Q: The target is an endonuclease from Methylorubrum: MICAVYLLAHKRDGTLYLGVTKDLSRRIWEHKTKAAPGFSARYAVDRLVWYEVYDRIDEAIAPEKALKKWRRAWKVALIEAMNPDWSDLYERLNA
The starting design is a 65-residue minibinder: DPALRAFLRLLAEVRRRLGPDATGREILRALIERLEAQGMPPPEEPEPNDLNSDSPEFFDRDIRQ

In silico complex, binder last:
Amino acid sequence: MICAVYLLAHKRDGTLYLGVTKDLSRRIWEHKTKAAPGFSARYAVDRLVWYEVYDRIDEAIAPEKALKKWRRAWKVALIEAMNPDWSDLYERLNA
Amino acid sequence: DPALRAFLRLLAEVRRRLGPDATGREILRALIERLEAQGMPPPEEPEPNDLNSDSPEFFDRDIRQ
Repeated sequence: MICAVYLLAHKRDGTLYLGVTKDLSRRIWEHKTKAAPGFSARYAVDRLVWYEVYDRIDEAIAPEKALKKWRRAWKVALIEAMNPDWSDLYERLNA
Repeated sequence: DPALRAFLRLLAEVRRRLGPDATGREILRALIERLEAQGMPPPEEPEPNDLNSDSPEFFDRDIRQ
């Protein structure tokens, strides 16, 4: 299981969804299959465009709180610096 | 946007200082520390996170599992 802070996007430069999870692969699968009702299901926000791994979930809380307060443009810049194609990283998790 | 330009410069500086082997976690931590040291205002502003776009921003925590 992978603890992570992550961003989903609908498309390049589209709606962003910030999350934190104890199990990244399960959580993204839930977003993609709409098994978890909520905003991501309503707006089809299910492309994993960015994440950072932590050894423990409590280590991910402070980064998540910081990112929650960042301007959208800063989150977009972070994504593009590390994933300029806005590729769906989910398949890489399962490879 | 001058704040975006400043952020991009900071990101480039952090990446250069940490080197090509730096993890994304190390880069993110350094960014957060630098923004806080520069006196980033307290989070009293829910900014529109979706500048010039129709896309809303949402947050969720999956930490109870």
Where do they meet?

A: Every structure and outcome here is predicted, with no measurements behind it. The binder's two helices cover a hydrophobic patch around target Trp50, Leu67, Trp70 and Trp74. Its long C-terminal loop runs past target Lys68 and Lys69 toward Thr21.

Q: The first candidate is L28N+P56I. Binder Leu28, in helix 2, rests against target Trp50, Leu67 and Trp70, while loop residue Pro56 has no stable partner. If I drop it, do I miss a better binder?

A: No, drop it; predicted binding falls sharply, and no reliable pose emerges. A polar asparagine probably suits that greasy patch poorly, though the swaps aren't separated.

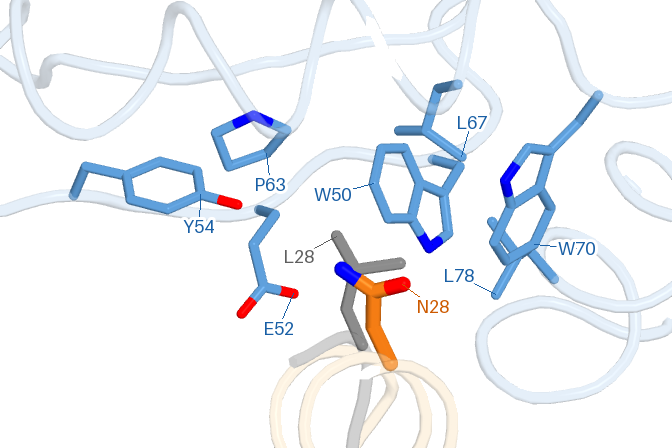
L28N near target Trp50, Leu67 and Trp70, with the old side chain gray, the new one orange and target residues blue. Each close-up shows one of several predicted models, with close polar atoms joined by dashes; the discussion ignores those that don't recur across predictions.

Q: In the binder's helices, Leu8 grazes target Ala77, Arg25 hydrogen-bonds to target Glu52 and Val53, and Leu28 fills that patch. Does L8V+R25F+L28I change the hold?

A: Yes, it is predicted to lose much of its hold, with no dependable pose. Phenylalanine lacks arginine's hydrogen-bonding groups, and isoleucine branches differently from leucine; either could matter.

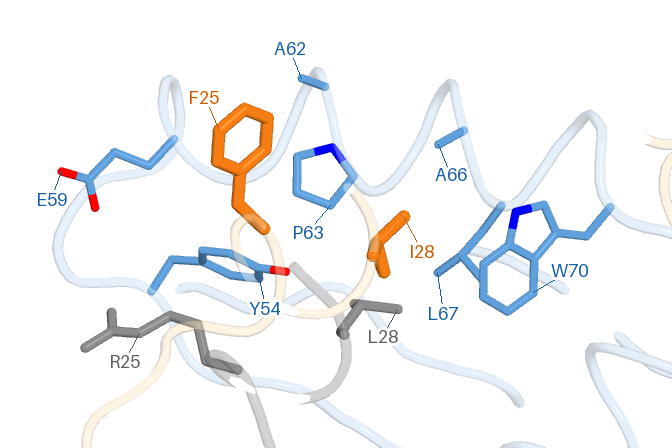
L28I and R25F, with target Tyr54, Pro63, Leu67 and Trp70.

Q: Is G24A+L28Q an upgrade? Binder Gly24, a turn before Leu28, brushes target Glu52 and Met82.

A: No, a large predicted downgrade, and its placement is uncertain. All three candidates replacing Leu28 fare badly, suggesting that leucine's shape and hydrophobicity matter, although each carries other swaps.

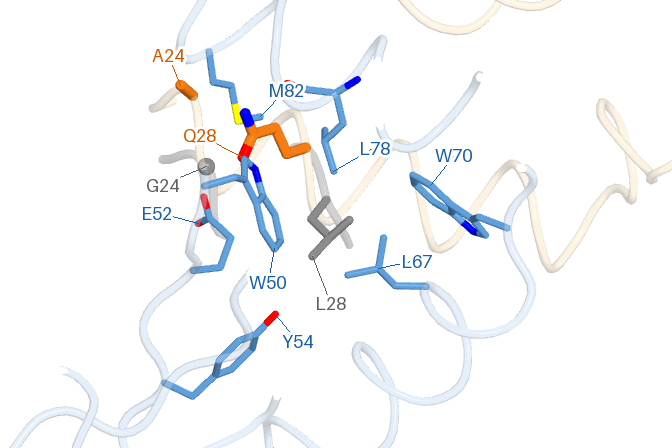
L28Q and G24A laid onto the earlier pose, near target Trp50, Glu52, Trp70 and Met82.

Q: Binder Leu4, in helix 1, touches target Ala73, while loop residue Arg61 has no lasting contact. Should L4F+R61S enhance or reduce affinity?

A: Neither is expected. The pose shifts, Phe4 spreads across target Ala73, Val76 and Ala77, and Ser61 skims target Arg27. The broader contact brings no clear benefit, so the starting design remains the current lead.

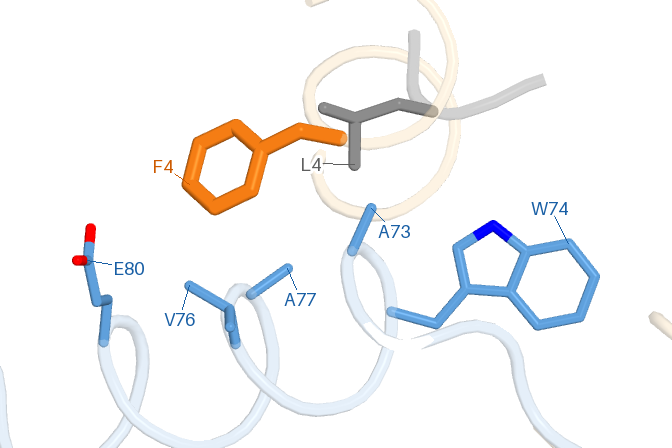
L4F beside target Ala73, Val76 and Ala77.

Q: R25Y+F58M+D62E replaces binder Arg25 and two loop residues: Phe58, which grazes target Tyr17, and Asp62, which lies against target Thr21 and Arg27. Would skipping it cost me a better binder?

A: No, computed binding declines steeply, without a trustworthy pose. Losing arginine's hydrogen bond to the target backbone may contribute, but no swap can be singled out.

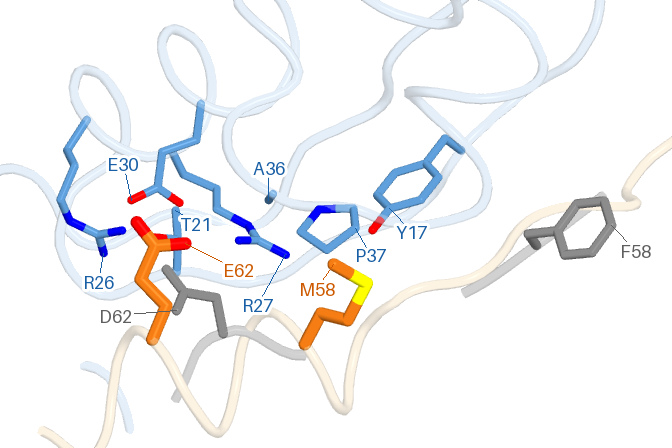
D62E and F58M laid onto the earlier pose, near target Tyr17, Thr21 and Arg27.

Q: Does D1P+F7Y hold on any differently? Binder Asp1 has no regular partner, while Phe7, in helix 1, sits against target Trp70, Trp74 and Ala77.

A: Yes, its modelled hold is far weaker. With no credible pose, contacts can't show whether the proline, the added hydroxyl or their combination is responsible.

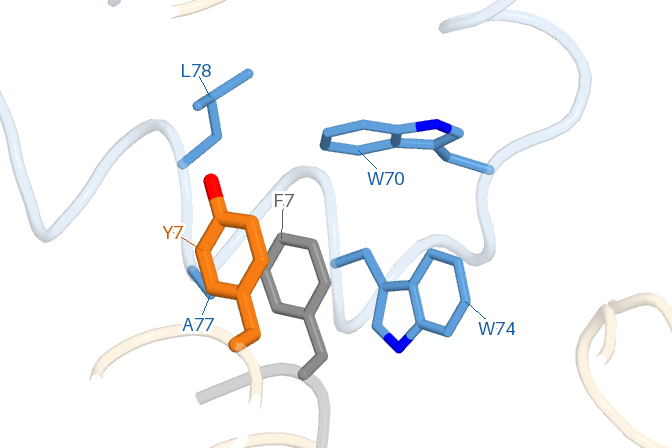
F7Y among target Trp70, Trp74, Ala77 and Leu78.

Q: Is A3Q+R64Y an upgrade? Binder Ala3, in helix 1, just reaches target Arg71 and Trp74; Arg64, in the tail, makes no stable contact.

A: Yes, a predicted upgrade, and it becomes the current lead. Gln3 leans on target Arg71 and hydrogen-bonds to it, Tyr64 stays unengaged, and binder Asp60 gains a hydrogen bond to target Tyr6. Glutamine's reach and amide plausibly suit the arginine, though an indirect effect of Tyr64 remains possible.

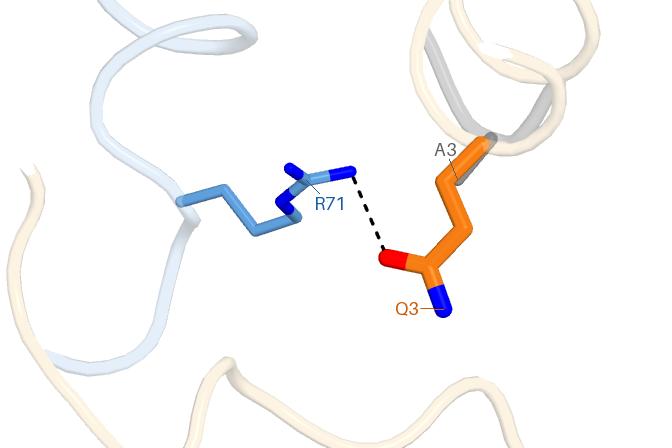
A3Q beside target Arg71.

Q: In the binder's loop, Pro42 brushes target Lys69, Pro43 lies along target Lys69, Trp70 and Arg71, and Asn49 skims target Thr15, Leu16 and Arg72. Is P42L+P43A+N49G affinity-enhancing or affinity-reducing?

A: Expected to be enhancing, so all three carry forward. Leu42 nestles against target Lys69 and Trp74. Ala43 and Gly49 form backbone-to-backbone hydrogen bonds with target Lys69 and Leu16, respectively. Gly49 also bonds to target Arg72, which loses its salt bridge with binder Asp50. Removing prolines and adding glycine may let the loop follow the surface, and alanine supplies a backbone NH that proline lacks.

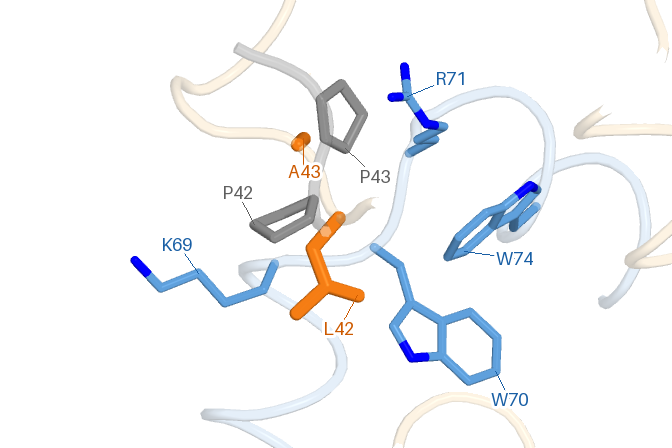
P43A and P42L, with target Lys69, Trp70, Arg71 and Trp74.

Q: Binder Leu51 touches target Thr15 and Tyr17 and pairs with the backbone of target Leu16 and Leu18. Binder Leu4 meets target Ala73, and Phe59 is unengaged. Would I miss a better binder by dropping L4I+L51K+F59Y?

A: No, predicted binding declines. Ile4 keeps its contact, but the pose shifts: Lys51 lets go and Gly49 loses its bonds. Tyr59 settles on target Leu18 and Lys68, while binder Phe58 and Asp60 pair with that leucine's backbone. The new arrangement may be a poorer substitute.

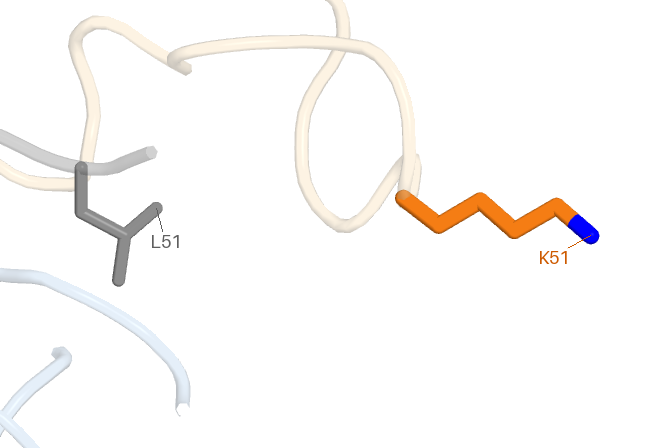
L51K, with the old binder laid onto the new pose.

Q: Does F59L+I63W alter the hold? Binder Phe59 has no fixed partner, while Ile63, near the tail's end, rests on target Val20, Thr21 and Ile57.

A: Not really; the prediction is much as before. Leu59 grazes target Pro37 and Trp63 finds no stable contact, suggesting that Ile63's packing contributes little.

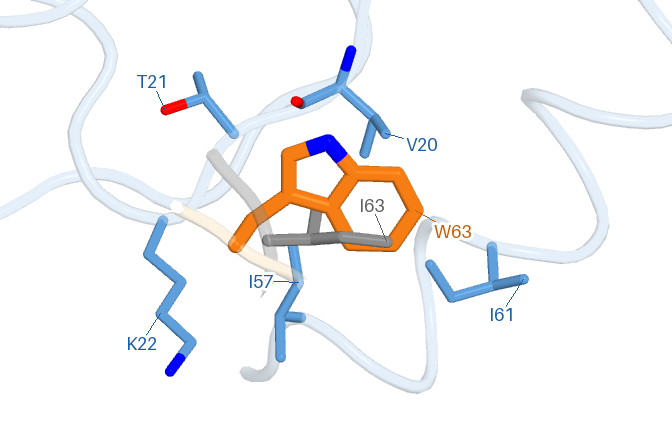
I63W, with target Val20, Thr21 and Ile57.

Q: In the binder's loop, Asp50 salt-bridges target Lys75. Asp62 hydrogen-bonds to target Thr21 and salt-bridges Arg26, but sits near the target's like-charged Glu30. Is D50V+D62Q an upgrade?

A: No, more of a predicted sidegrade. Val50 lies against target Arg72 and Lys75, and Gln62 disengages. New packing and reduced repulsion may offset the lost bridges.

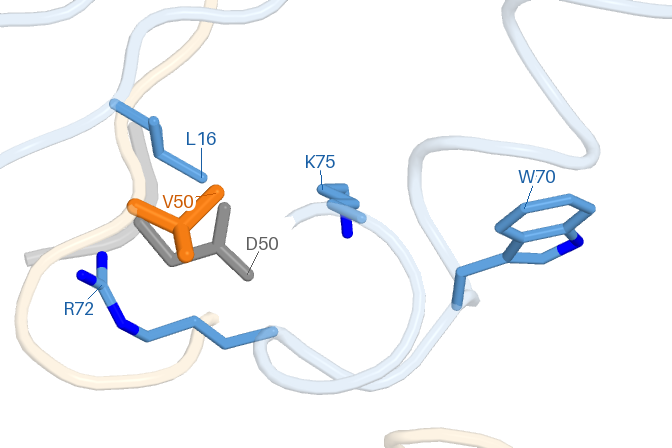
D50V near target Arg72 and Lys75.

Q: Binder Ile would replace Leu35, which touches target Trp70 and Trp74 from helix 2, and Pro the unengaged Phe59. Should L35I+F59P raise or lower affinity?

A: It is expected to raise it, making this the current lead. Ile35 meets the same tryptophans and Pro59 has no steady partner, so local contacts don't explain the gain. Elsewhere, binder Leu28 reaches target Glu52, and binder Arg61 salt-bridges target Glu64. Proline might help by restricting the loop.

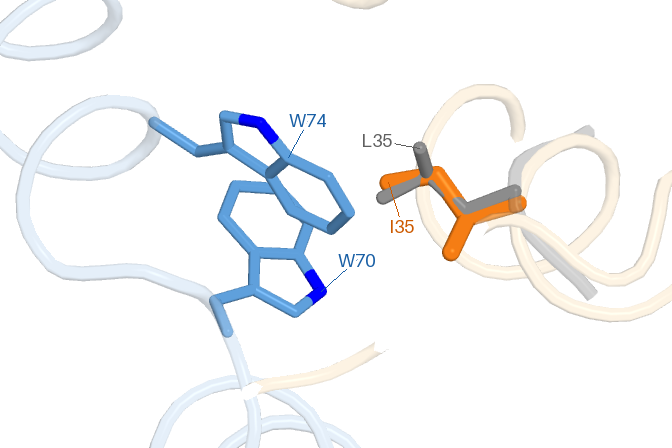
L35I against target Trp70 and Trp74.

Q: Binder Phe7 still sits on target Trp70, Trp74 and Ala77, and loop residue Glu47 hydrogen-bonds to target Arg72's backbone. If I leave out F7Y+E47Q, am I missing a better binder?

A: No, it is predicted to bind about the same. Tyr7 keeps those partners, while Gln47 loses the bond. Tyrosine thus appears to fit here, so the D1P+F7Y result may reflect the proline or the earlier design's context.

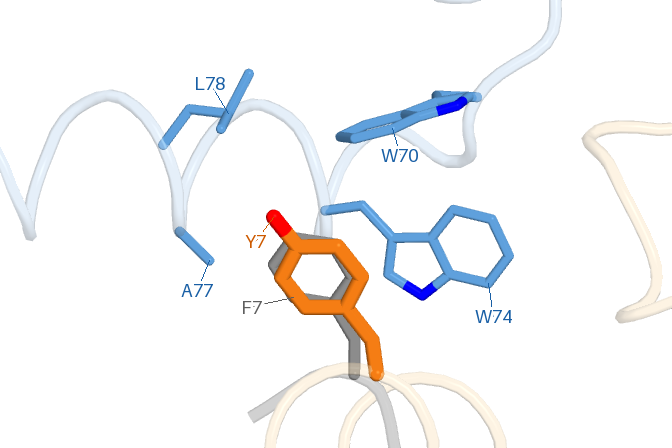
F7Y beside target Trp70, Trp74 and Ala77.

Q: Binder Leu51 pairs with the target strand at Leu16 and Leu18, and loop residue Glu57 skims target Gly38 and Arg42. Does L51P+E57A hold differently?

A: Not appreciably, as modelled. The pose shifts, neither new residue keeps a contact, and binder Gly49 loses its bonds. Proline cannot donate a backbone hydrogen bond, but the contacts don't explain why this costs so little. Lost strand pairing alone therefore seems insufficient to explain the L51K candidate's decline.

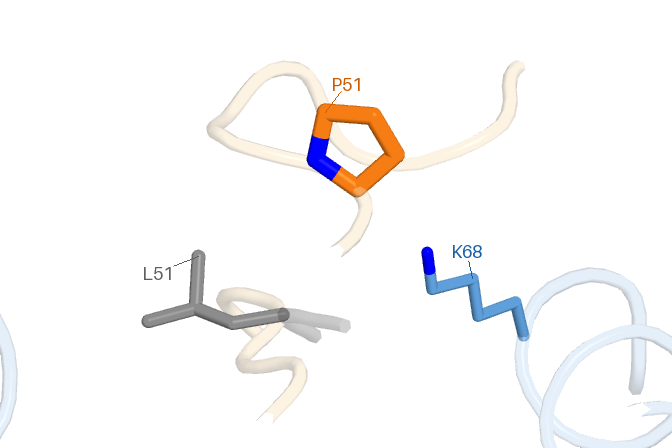
L51P with target Lys68, the old binder laid onto the new pose.

Q: Is F7I+I35R an upgrade? Binder Phe7 and Ile35 both contact target Trp70 and Trp74.

A: No, a severe predicted downgrade. Arg35 still meets both tryptophans, but Ile7 sits on target Ala73, Trp74 and Ala77. It loses target Trp70, as does binder Leu28. Removing an aromatic ring while bringing charge into a hydrophobic cluster probably disrupts it.

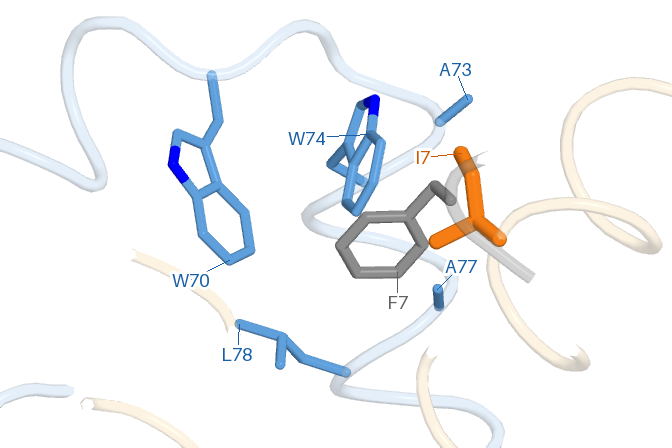
F7I among target Trp70, Ala73, Trp74 and Ala77.

Q: Binder Gln3 contacts target Arg71 and Trp74, Leu11 in the same helix brushes target Ala77 and Ala81, and Ile35 spans the tryptophan pair. Is Q3E+L11A+I35Q enhancing or reducing?

A: Expected to reduce affinity. Glu3 preserves its contacts, Ala11 has none, and Gln35 keeps only target Trp74. Thinner hydrophobic coverage is a likely cause, consistent with the other candidate placing a polar residue at position 35.

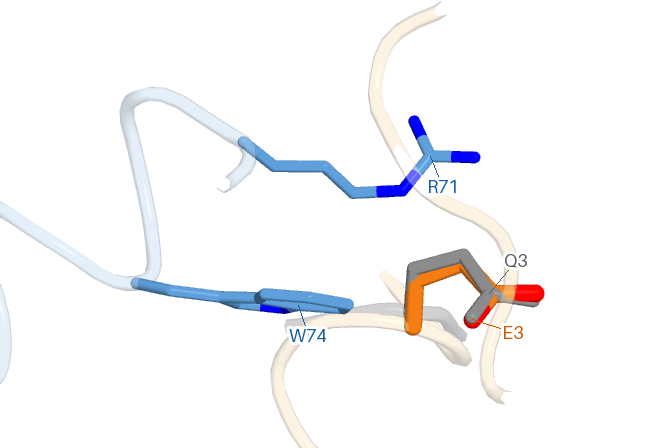
Q3E beside target Arg71 and Trp74.

Q: The binder's loop residues Asp54 and Asp60 salt-bridge target Lys68 and Arg27, respectively. Would dropping D54Q+D60Q mean missing a better binder?

A: No, computed binding is about level. Gln54 detaches, while Gln60 touches target Tyr17 and hydrogen-bonds to the target backbone at Leu18 and Val20, perhaps compensating for the bridges.

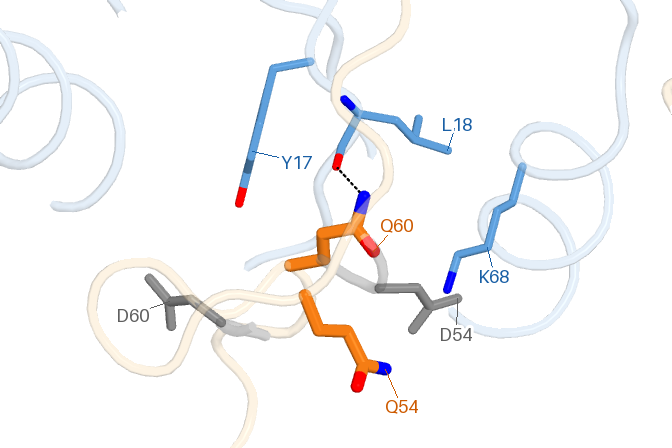
D60Q and D54Q near target Tyr17, Leu18 and Lys68, with the old binder laid onto the new pose.

Q: Along the binder's loop, Ala43 bonds to target Lys69's backbone and touches Arg71, Glu57 skims target Gly38 and Arg42, and Gln65 grazes target Lys22. Does A43Y+E57D+Q65E change the hold?

A: Yes, the predicted hold weakens. Tyr43 keeps the backbone bond but leaves target Arg71, and binder Arg61 loses its bridge to target Glu64. Those losses may outweigh Asp57's packing against target Gly38 and Phe39 and Glu65's backbone bond to target Lys22.

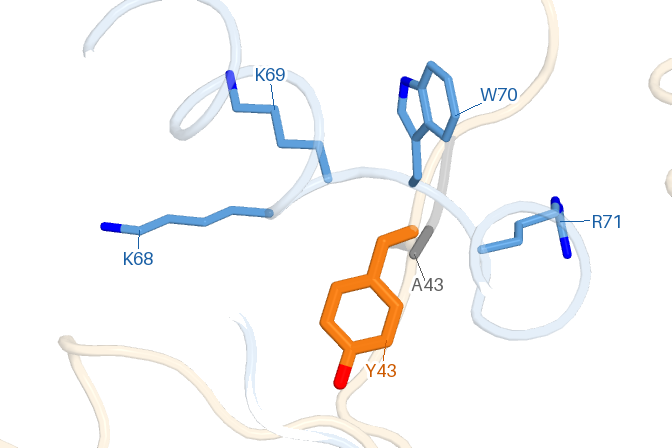
A43Y, with target Lys68, Lys69, Trp70 and Arg71.

Q: Is L4Y+D50T an upgrade? Binder Leu4 touches target Ala73, and Asp50 salt-bridges target Lys75.

A: Yes, a predicted upgrade, and it becomes the current lead. Tyr4 lies across target Val76, Ala77 and Glu80, hydrogen-bonding to the glutamate, while Thr50 rests on target Arg72. Binder Phe7 also gains target Leu78. Since the Phe4 candidate brings no gain, tyrosine's hydroxyl may matter, though the accompanying changes differ.

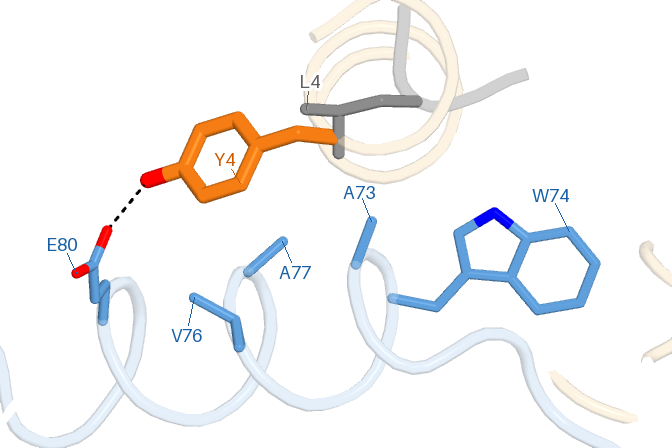
L4Y beside target Val76, Ala77 and Glu80.

Q: Which design is best overall?

A: That one, predicted to bind far better than the start, with a confidently modelled interface. It carries A3Q+L4Y+L35I+P42L+P43A+N49G+D50T+F59P+R64Y.
Its sequence is: DPQYRAFLRLLAEVRRRLGPDATGREILRALIERIEAQGMPLAEEPEPGTLNSDSPEFPDRDIYQ

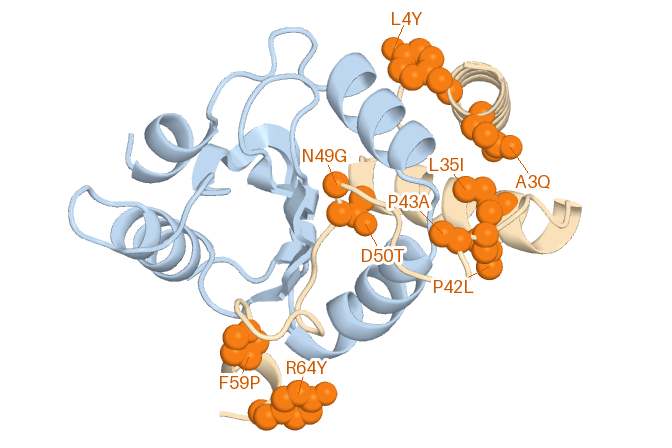
The final complex, target pale blue and binder pale orange, with side chains that differ from the start as orange spheres.

Q: What does this target want from a binder?

A: The predictions favor hydrophobic cover around target Trp70 and Trp74: an aromatic ring at binder position 7, leucine at 28, and aliphatic side chains at 31, 32, 35 and 42. At the rim they favor hydrogen-bonding partners, namely binder Gln3 near target Trp74, Tyr4 reaching target Glu80, and Arg25 along target Glu52 to Asp55. In the binder's loop, small residues at 43 and 49 suit backbone pairing, while several contacts farther along appear exchangeable.

They disfavor replacing binder Leu28, putting aromatics at 25 or 43, removing the ring at 7, and making position 35 polar or charged. Because every candidate combines swaps, each of these preferences remains an inference.